The target was sporulation protein YqfC from Eubacteriales.

Target sequence: MKKNKTKNILIKSIKKGLTEGIELPNEIVLNIPLITIIGKNKIVIENFKNIVQYSNENIKVNTSCGIFEIVGKSLFLKELNKNKILIKGILKQFEFM

Starting antibody Fv, with VH and VL each numbered sequentially: VH: EVQLQQSGPELVKPGASVKVSCKASGYTFTDFHIYWVKQNHGESLEWIAYINPGRDRTFYNQKFQGKATVTLDKSSSTAFMHLNSLTSEDSAVYYCARITGPSDFWGQGTLVTVSA VL: QAVVTQESALTTSPGETVTLTCRSSTGAVTVAHGVNWVQEKPDHLFSGLIGVMGNRAPGVPARFSGSLTGDKAVLTITGAQTEDEAIYFCALRFGDDVVFGGGTKLTVL

Predicted starting complex, target first:
């Protein structure tokens, strides 16, 4: 049974405090997506299921927490493997759908 | 199950217009793009346009600018493609498709025949 | 204008492994091209096979796989079966434009 840790990817800090008492830490424990935004031009997504939509202005990634939508300009996949999606472009908006 | 059900075949005269429909079911219509594709009699495929129902954005292949207009009706989960000023070169099978979804689904195709 | 090139025809036998290729006139095919593979069976019956991540569509047999190899996208059918006789298209994205290859007619004898 997996907890949907919802948009709060700040779980790392909270789970560190909880791990001492209960369970092994952190976002790796459950297939929760780890989403890293680097500046305004890179985003890395780990622990995802598949890509749902791919276009210059819109990329959608299916995750255990729902579909994560990226809105921007000139978006493209720079890297894609079982462990990681690296997206580059001009990043404008993000949300879980 | 995901389905894209297209309208039936059209037989029209040169200069006429036609509107092809594509009704989506089995998924949330606004979550995925709908593509329109032309299959020529030589069996080659050409992308015409796509529409993002969730953002109301439409993108056209430049070759079909002025020829094709795509629209949608969210309340009926239906996409439309309007072809104007038809000539014999527009005779083809036209498809709607949901490309780059969890799995790619295609409509059954709509034959458009332009004959004098 | 980008041109996407596939073999026009390939012949294989049941049980054989066959490889279909997809090349771009603009250079190497990369993940940025968002490769899709589509099967056309008789009477214009199109169905998706392989998506952008190389994932199989639901119901697609495990013998189908997609990859990027060298400068091209590759569809591999491991242990071809007679029902795999079809036309196979790849599609590549160039920005918002989608370009289809000419299709490969696979014959299984």
């Amino acid at each position: 049974m997996k907890k949907n840790k919802t948009k709060n990817i700040l779980i790392k800090s909270i789970k560190k405090g909880l791990t001492e008492g209960i369970e092994l830490p952190n976002e790796i424990v459950l297939n929760i997506p780890l989403i890293t935004i680097i500046g305004k031009n890179k985003i890395v997504i780990e622990n995802f299921k598949n890509i749902v939509q791919y276009s210059n202005e819109n990329i959608k990634v299916n995750t255990s927490c729902g579909i994560f939508e990226i809105v921007g300009k000139s978006l493209f996949l720079k890297e894609l493997n079982k462990n990681k999606i690296l997206i580059k472009g001009i990043l404008k908006q993000f949300e879980f759908m | 199950e995901v389905q894209l059900q297209q309208s039936g075949p059209e037989l029209v005269k040169p200069g006429a217009s036609v509107k092809v429909s594509c009704k989506a079911s089995g998924y949330t219509f606004t979550d995925f793009h709908i593509y329109w594709v032309k299959q020529n009699h030589g069996e080659s495929l050409e992308w015409i346009a796509y529409i993002n129902p969730g953002r109301d954005r439409t993108f056209y292949n430049q070759k079909f600018q002025g020829k094709a207009t795509v629209t949608l009706d969210k309340s009926s989960s239906t996409a439309f493609m309007h072809l104007n000023s038809l000539t014999s070169e527009d005779s083809a099978v036209y498809y709607c498709a949901r490309i780059t979804g969890p799995s790619d689904f295609w409509g059954q195709g709509t034959l458009v025949t332009v004959s004098a | 204008q980008a041109v996407v090139t596939q073999e026009s025809a390939l012949t294989t036998s049941p049980g054989e492994t066959v490889t279909l290729t997809c090349r771009s006139s603009t250079g190497a095919v990369t993940v940025a091209h968002g490769v899709n593979w589509v099967q056309e069976k008789p009477d214009h019956l199109f169905s998706g096979l392989i998506g952008v991540m190389g994932n199989r569509a639901p119901g697609v047999p495990a013998r189908f796989s997609g990859s990027l190899t060298g400068d091209k996208a590759v569809l591999t059918i491991t242990g071809a079966q007679t029902e795999d006789e079809a036309i196979y298209f790849c599609a590549l994205r160039f920005g918002d434009d989608v370009v289809f290859g000419g299709g490969t007619k696979l014959t299984v004898l």

All structures and outcomes here came from computational prediction, and real binding may differ.

## Step 1: VH 104 and VL 98

VH D104Y + VL V98I was predicted to leave the binder about as potent as the starting design, our first reference. Neither CDR3 position made a steady contact with the target before or after, which probably explains the indifference. The reference stayed.

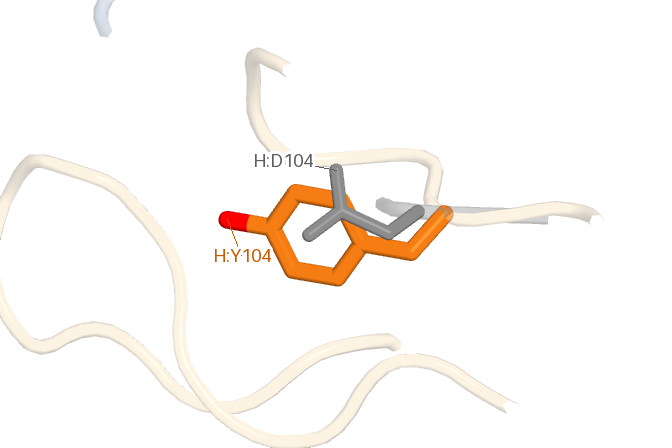
VH D104Y, with the old side chain gray and the new one orange; target residues would be blue, but none is close enough to be drawn. In every panel, a dashed line is a polar contact in that particular model; the text follows the consensus of the predictions, so the two can differ.

## Step 2: VH 33 and 55

The VH H33N + R55N variant engaged the target far less strongly than the reference in the model, with no reliable binding pose. VH H33 had packed against and hydrogen-bonded to target Q53, while VH R55 had formed salt bridges with target E69 and E95. Small, neutral asparagines may have fallen short at either site. Both swaps were dropped.

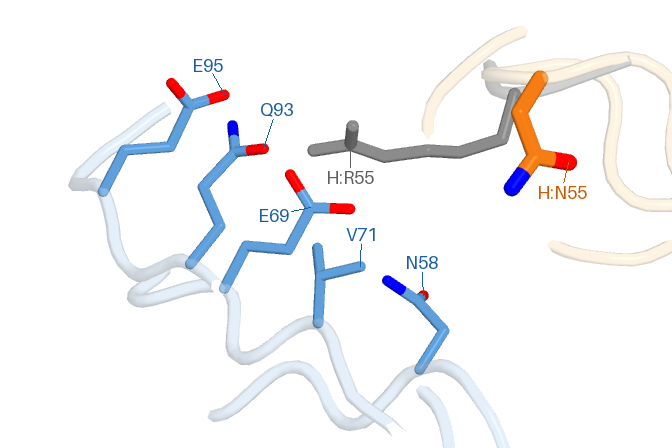
VH R55N laid onto the reference pose, near target N58, E69 and E95.

## Step 3: VL 34 and 93

Introduced into this binder, VL G34M + R93D was a large setback for predicted binding, and no convincing complex emerged. VL R93 had rested on target Y54 and S55 and hydrogen-bonded to the Y54 backbone, a reach that aspartate lacks. VL G34 had only grazed that tyrosine, so methionine may also have crowded it. The pair was discarded.

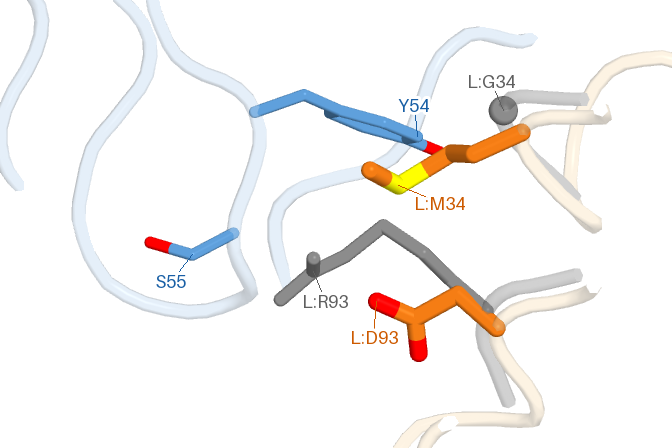
VL G34M + R93D laid onto the reference pose, beside target Y54 and S55.

## Step 4: VH 52 and 55

Adding VH N52Y + R55K was expected to make binding far weaker, and the model could not place the variant with confidence. Lysine preserved the charge that VH R55 had offered target E69 and E95, though not its geometry. A tyrosine ring may have been too large where VH N52 had brushed target N58. Neither swap was kept.

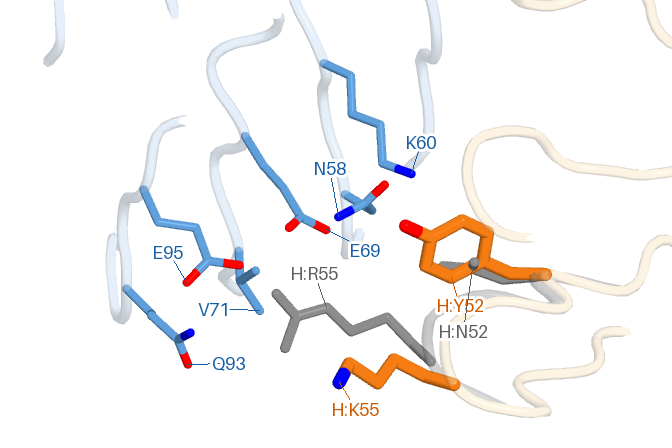
VH N52Y + R55K laid onto the reference pose, near target N58, E69 and E95.

## Step 5: VH 31 and 100

VH D31G + T100W rendered the binder far more potent than the reference in the prediction. VH 31 kept its backbone hydrogen bond to target K60, which needed no side chain. In CDR-H3, T100 had packed on target Q53, whereas W100 lay against target Y54 and formed a backbone-to-backbone hydrogen bond with it.

VL R93 lost its bond to Y54, but VL A32 paired with the backbone of target L77, and VH P102 and VL V52 gained packing on target V52 and I51, respectively. The large aromatic plausibly seated the interface better, although the glycine may have contributed. This became the reference.

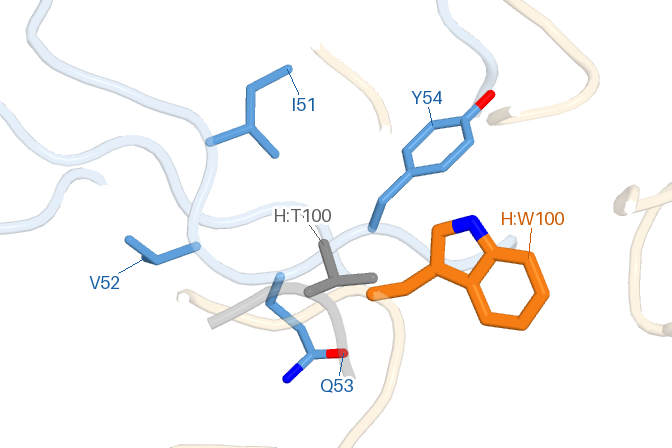
VH T100W beside target I51, V52, Q53 and Y54.

## Step 6: VH 31 and 55

The VH G31L + R55H variant was predicted to engage the target more strongly than the reference did. VH L31 retained the backbone bond to target K60 and added hydrophobic packing on target I67 and M97. VH H55 gave up arginine's salt bridges, instead packing on and hydrogen-bonding to target E69.

Nearby, VH N52 gained hydrogen bonds to target E57 and N58, while VH H33 lost one to target Q53. Better packing may have outweighed the lost charge pairing. Both swaps were carried forward.

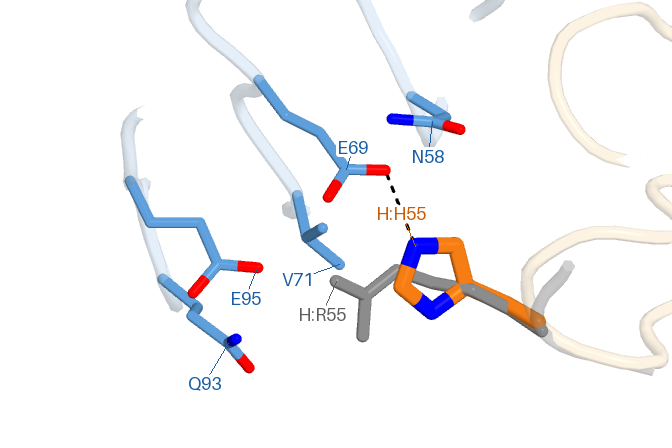
VH R55H among target N58, E69, V71 and E95.

## Step 7: VL 95 and 96

Introduced together, VL G95D + D96N was an improvement for computed binding. Both CDR-L3 positions had only skimmed target N56. Now VL D95 hydrogen-bonded to target S74, while VL N96 stayed loosely beside target N56 and E57. VH Y50 also gained a hydrogen bond to E57, and VH H55 packed on target V71.

Shifting the negative charge along the loop may have both supplied a partner for the serine and eased repulsion from E57. This variant became the reference.

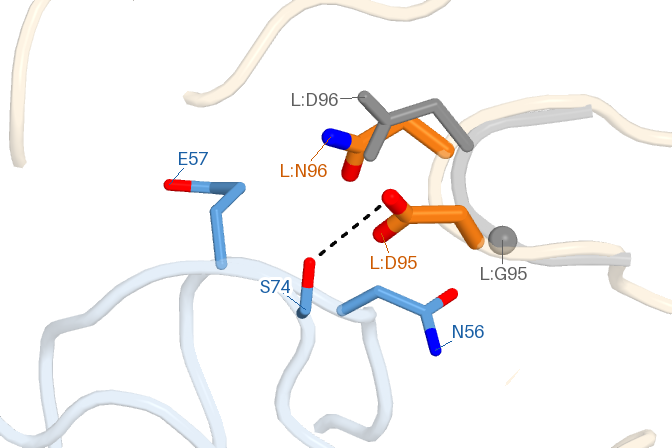
VL G95D + D96N near target N56, E57 and S74.

## Step 8: VL 31 and 32

Adding VL V31A + A32M was expected to make binding weaker. VL V31 had covered target L77, E79 and L80, but alanine reached only K78. VL M32 still packed on target F76, yet lost the backbone bonds that A32 had made to target Y54 and L77. The original pair apparently fitted this strand more closely, and it was retained.

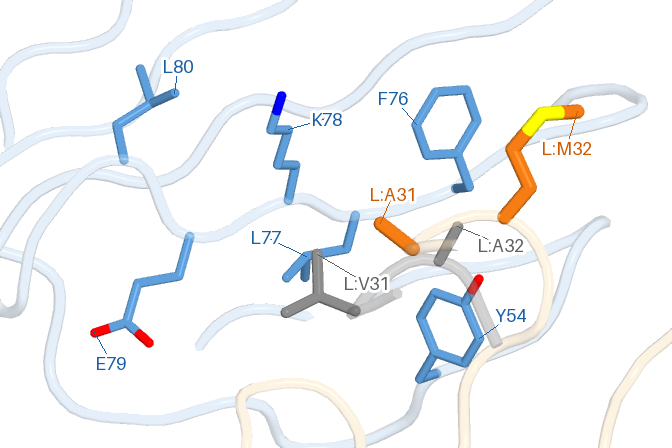
VL V31A + A32M against target Y54 and the stretch from F76 to L80.

## Step 9: VL 34 and 96

VL G34S + N96D left the binder less potent than the reference, according to the model. VL S34 gained packing and a hydrogen bond with target Y54, but VL A32 lost its own bond to that residue. VL D96 returned a negative charge to the neighborhood of target E57, and the bond from VH Y50 to E57 disappeared. Either disturbance could have outweighed the new contacts, and the reference stood.

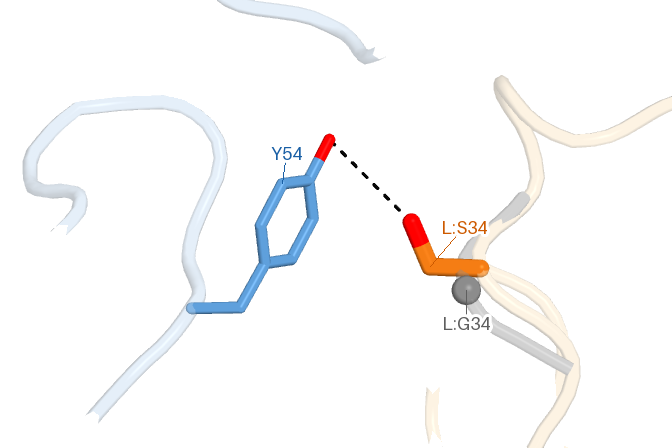
VL G34S next to target Y54.

## Step 10: VH 32 and 102

The VH F32Y + P102Y variant engaged the target about as strongly as the reference in the prediction. VH Y32 packed on target V52 just as phenylalanine had. VH Y102 exchanged proline's contact with that valine for packing on target N50 and a backbone pairing with target I51. It looked like an even trade, so neither swap was adopted.

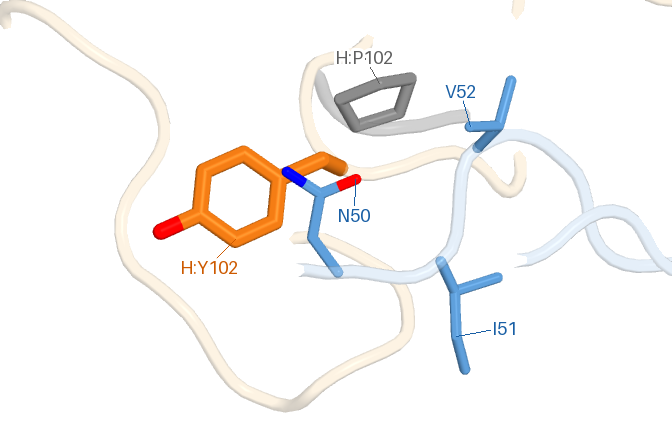
VH P102Y alongside target N50, I51 and V52.

## Step 11: VH 32 and VL 34

Introduced into the reference, VH F32Y + VL G34R was a major setback for predicted binding, leaving no trustworthy pose. The tyrosine had been tolerated against target V52 in step 10, so suspicion fell on the arginine. VL G34 sat at the edge of target Y54, probably with little room for a long, charged side chain. The variant was set aside.

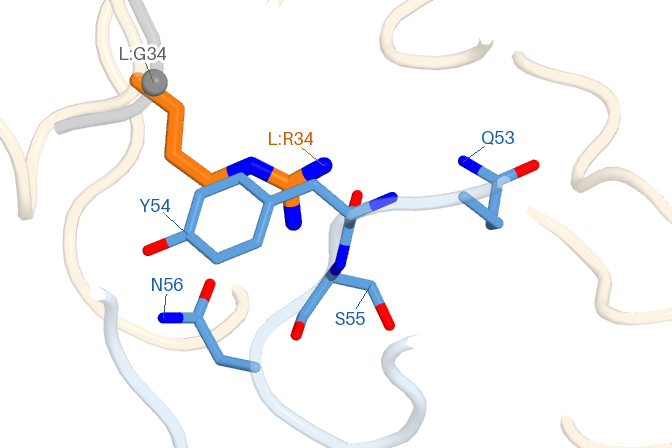
VL G34R laid onto the reference pose, near target Q53, Y54, S55 and N56.

## Step 12: VH 55 and 101

Adding VH H55M + G101E was predicted to make binding much weaker. VH M55 packed on target N58, abandoning histidine's contacts with target E69 and V71. VH E101 pressed against target I51 and V52, an unwelcoming hydrophobic setting for a carboxylate, where glycine had scarcely touched. Despite new bonds elsewhere, VH Y50, N52 and I99 lost theirs to target E57, N58 and Q53, respectively. The reference was unchanged.

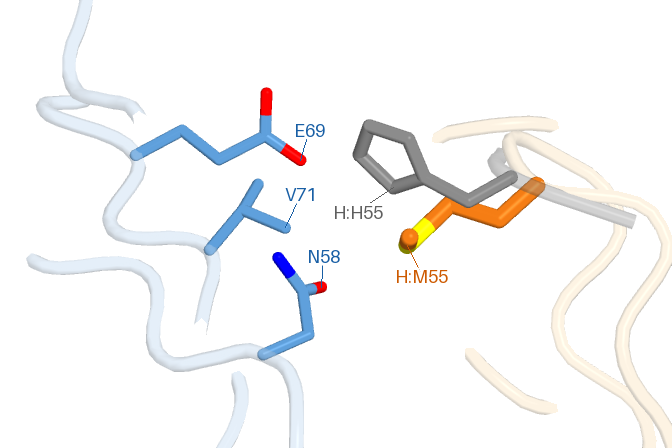
VH H55M near target N58, E69 and V71.

## Step 13: VH 99 and 100

VH I99V + W100I rendered the modelled binder far less potent than the reference. Both positions lost their backbone bonds to target Q53, and VH I100 hardly reached target Y54, where tryptophan had packed and paired backbones. The bonds from VH Y50 and N52 to target E57 vanished too. Hydrophobicity alone seemed insufficient here, and the larger residues were kept.

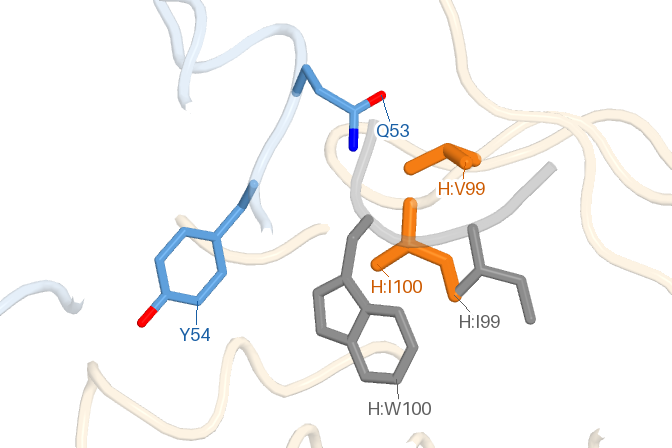
VH I99V + W100I beside target Q53 and Y54.

## Step 14: VH 32 and 52

The VH F32P + N52R variant was computed to engage the target far less strongly than the reference, and its pose was uncertain. Proline removed the ring that had lain on target V52 and may have distorted CDR-H1. Arginine was perhaps too long to reproduce the hydrogen bonds from VH N52 to target E57 and N58. Both were dropped.

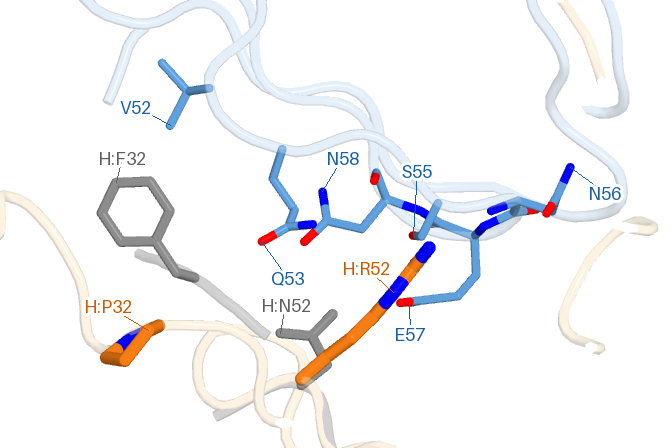
VH F32P + N52R laid onto the reference pose, near target V52, E57 and N58.

## Step 15: VH 52 and 101

Introduced together, VH N52S + G101A was a setback for predicted binding. The shorter VH S52 lost asparagine's bonds to target E57 and N58, and VH H55 stopped packing on target E69 and V71. VH A101, like glycine, made only glancing contact with target V52 and Q53. The loosened CDR-H2 seemed the likelier cause, and the reference held.

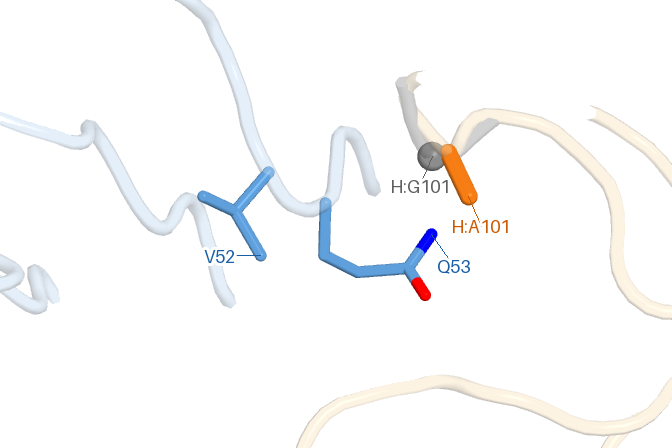
VH G101A near target V52 and Q53.

## Step 16: VH 55 and 100

Adding VH H55R + W100S was expected to make binding far weaker. VH R55 restored the salt bridges to target E69 and E95, but the bonds from VH Y50 to target E57 and VH N52 to target N58 were lost. VH S100 kept the backbone pairing with target Y54 without packing on it, suggesting that tryptophan's ring mattered beyond that bond. Neither swap was kept.

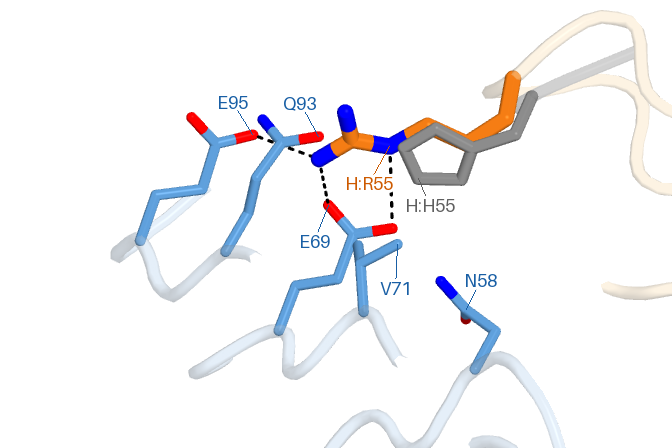
VH H55R among target N58, E69, V71 and E95.

## Step 17: VH 55 and VL 95

VH H55R + VL D95G was predicted to make the binder less potent than the reference. Arginine again bridged to target E69 and E95, while VL G95 lost the bond to target S74. Target E57 also lost its links to VH Y50 and R57. The decline was milder than in step 16, consistent with the value of VH W100, though the partner swaps differed. The reference remained.

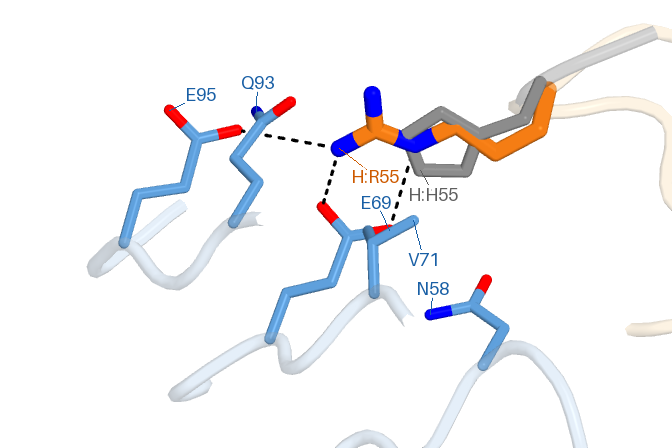
VH H55R facing target E69 and E95, with N58 and V71 nearby.

## Step 18: VH 33 and VL 95

The VH H33Q + VL D95R variant engaged the target far less strongly than the reference in the model. VH Q33 kept histidine's contacts and added hydrogen bonds to target Q53, S55 and E57, and VL R95 still bonded to target S74. VH L31 lost its packing on target I67, and VH I99 its bond to Q53, but the contacts did not readily explain so large a drop. The pair was discarded.

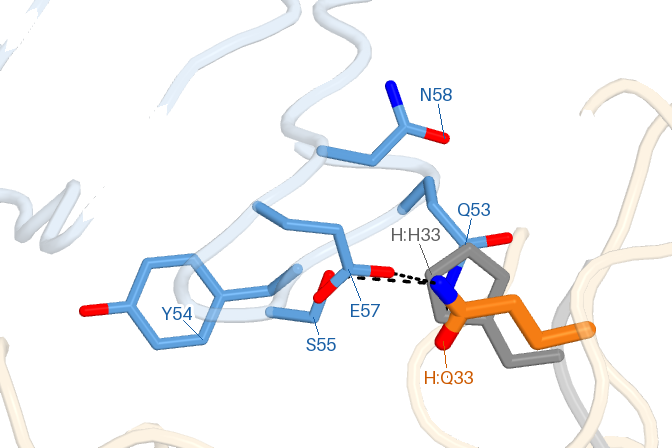
VH H33Q beside target Q53, S55 and E57.

## What the predictions favor

The best design was the reference from step 7, carrying VH D31L + R55H + T100W and VL G95D + D96N. It had a confidently modelled interface and was predicted to bind far better than the start.

Final sequence: VH: EVQLQQSGPELVKPGASVKVSCKASGYTFTLFHIYWVKQNHGESLEWIAYINPGHDRTFYNQKFQGKATVTLDKSSSTAFMHLNSLTSEDSAVYYCARIWGPSDFWGQGTLVTVSA VL: QAVVTQESALTTSPGETVTLTCRSSTGAVTVAHGVNWVQEKPDHLFSGLIGVMGNRAPGVPARFSGSLTGDKAVLTITGAQTEDEAIYFCALRFDNDVVFGGGTKLTVL

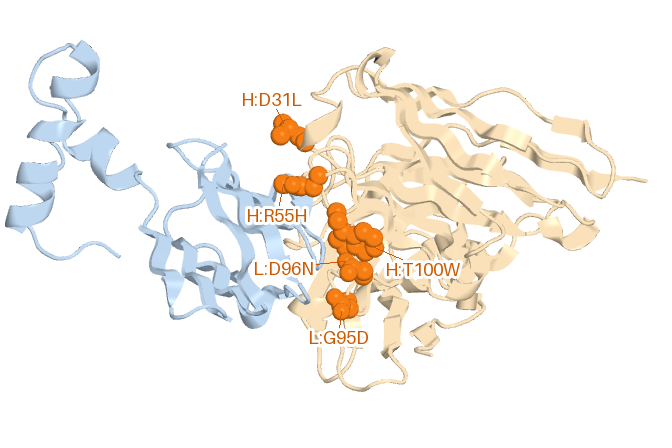
The final complex, with the target pale blue, the binder pale orange and the side chains that differ from the start as orange spheres.

The predictions favored a binder centered on target V52, Q53 and Y54. That meant an aromatic at VH 32, histidine at VH 33 and tryptophan at VH 100, with backbone hydrogen bonds from VH 33, 99 and 100. Hydrophobic residues flanked this core: VH L31 on target I67 and M97, VL V31 and A32 along target F76 to L80, and VL M53 on target F48, I51 and L80.

The polar surfaces seemed to want well-fitted partners: VH Y50, N52 and R57 around target E57 and N58, VH H55 at target E69, the long VL R93 along target Y54 to N56, and VL D95 at target S74 beside a neutral VL N96.

Since swaps came in pairs, individual assignments remained inferences. Still, the predictions argued against shrinking VH 100, replacing VH H33 or N52, and putting side chains on the glycines at VL 34 and VH 101. Extra hydrogen bonds or salt bridges did not ensure better predicted binding when established contacts were lost along the way.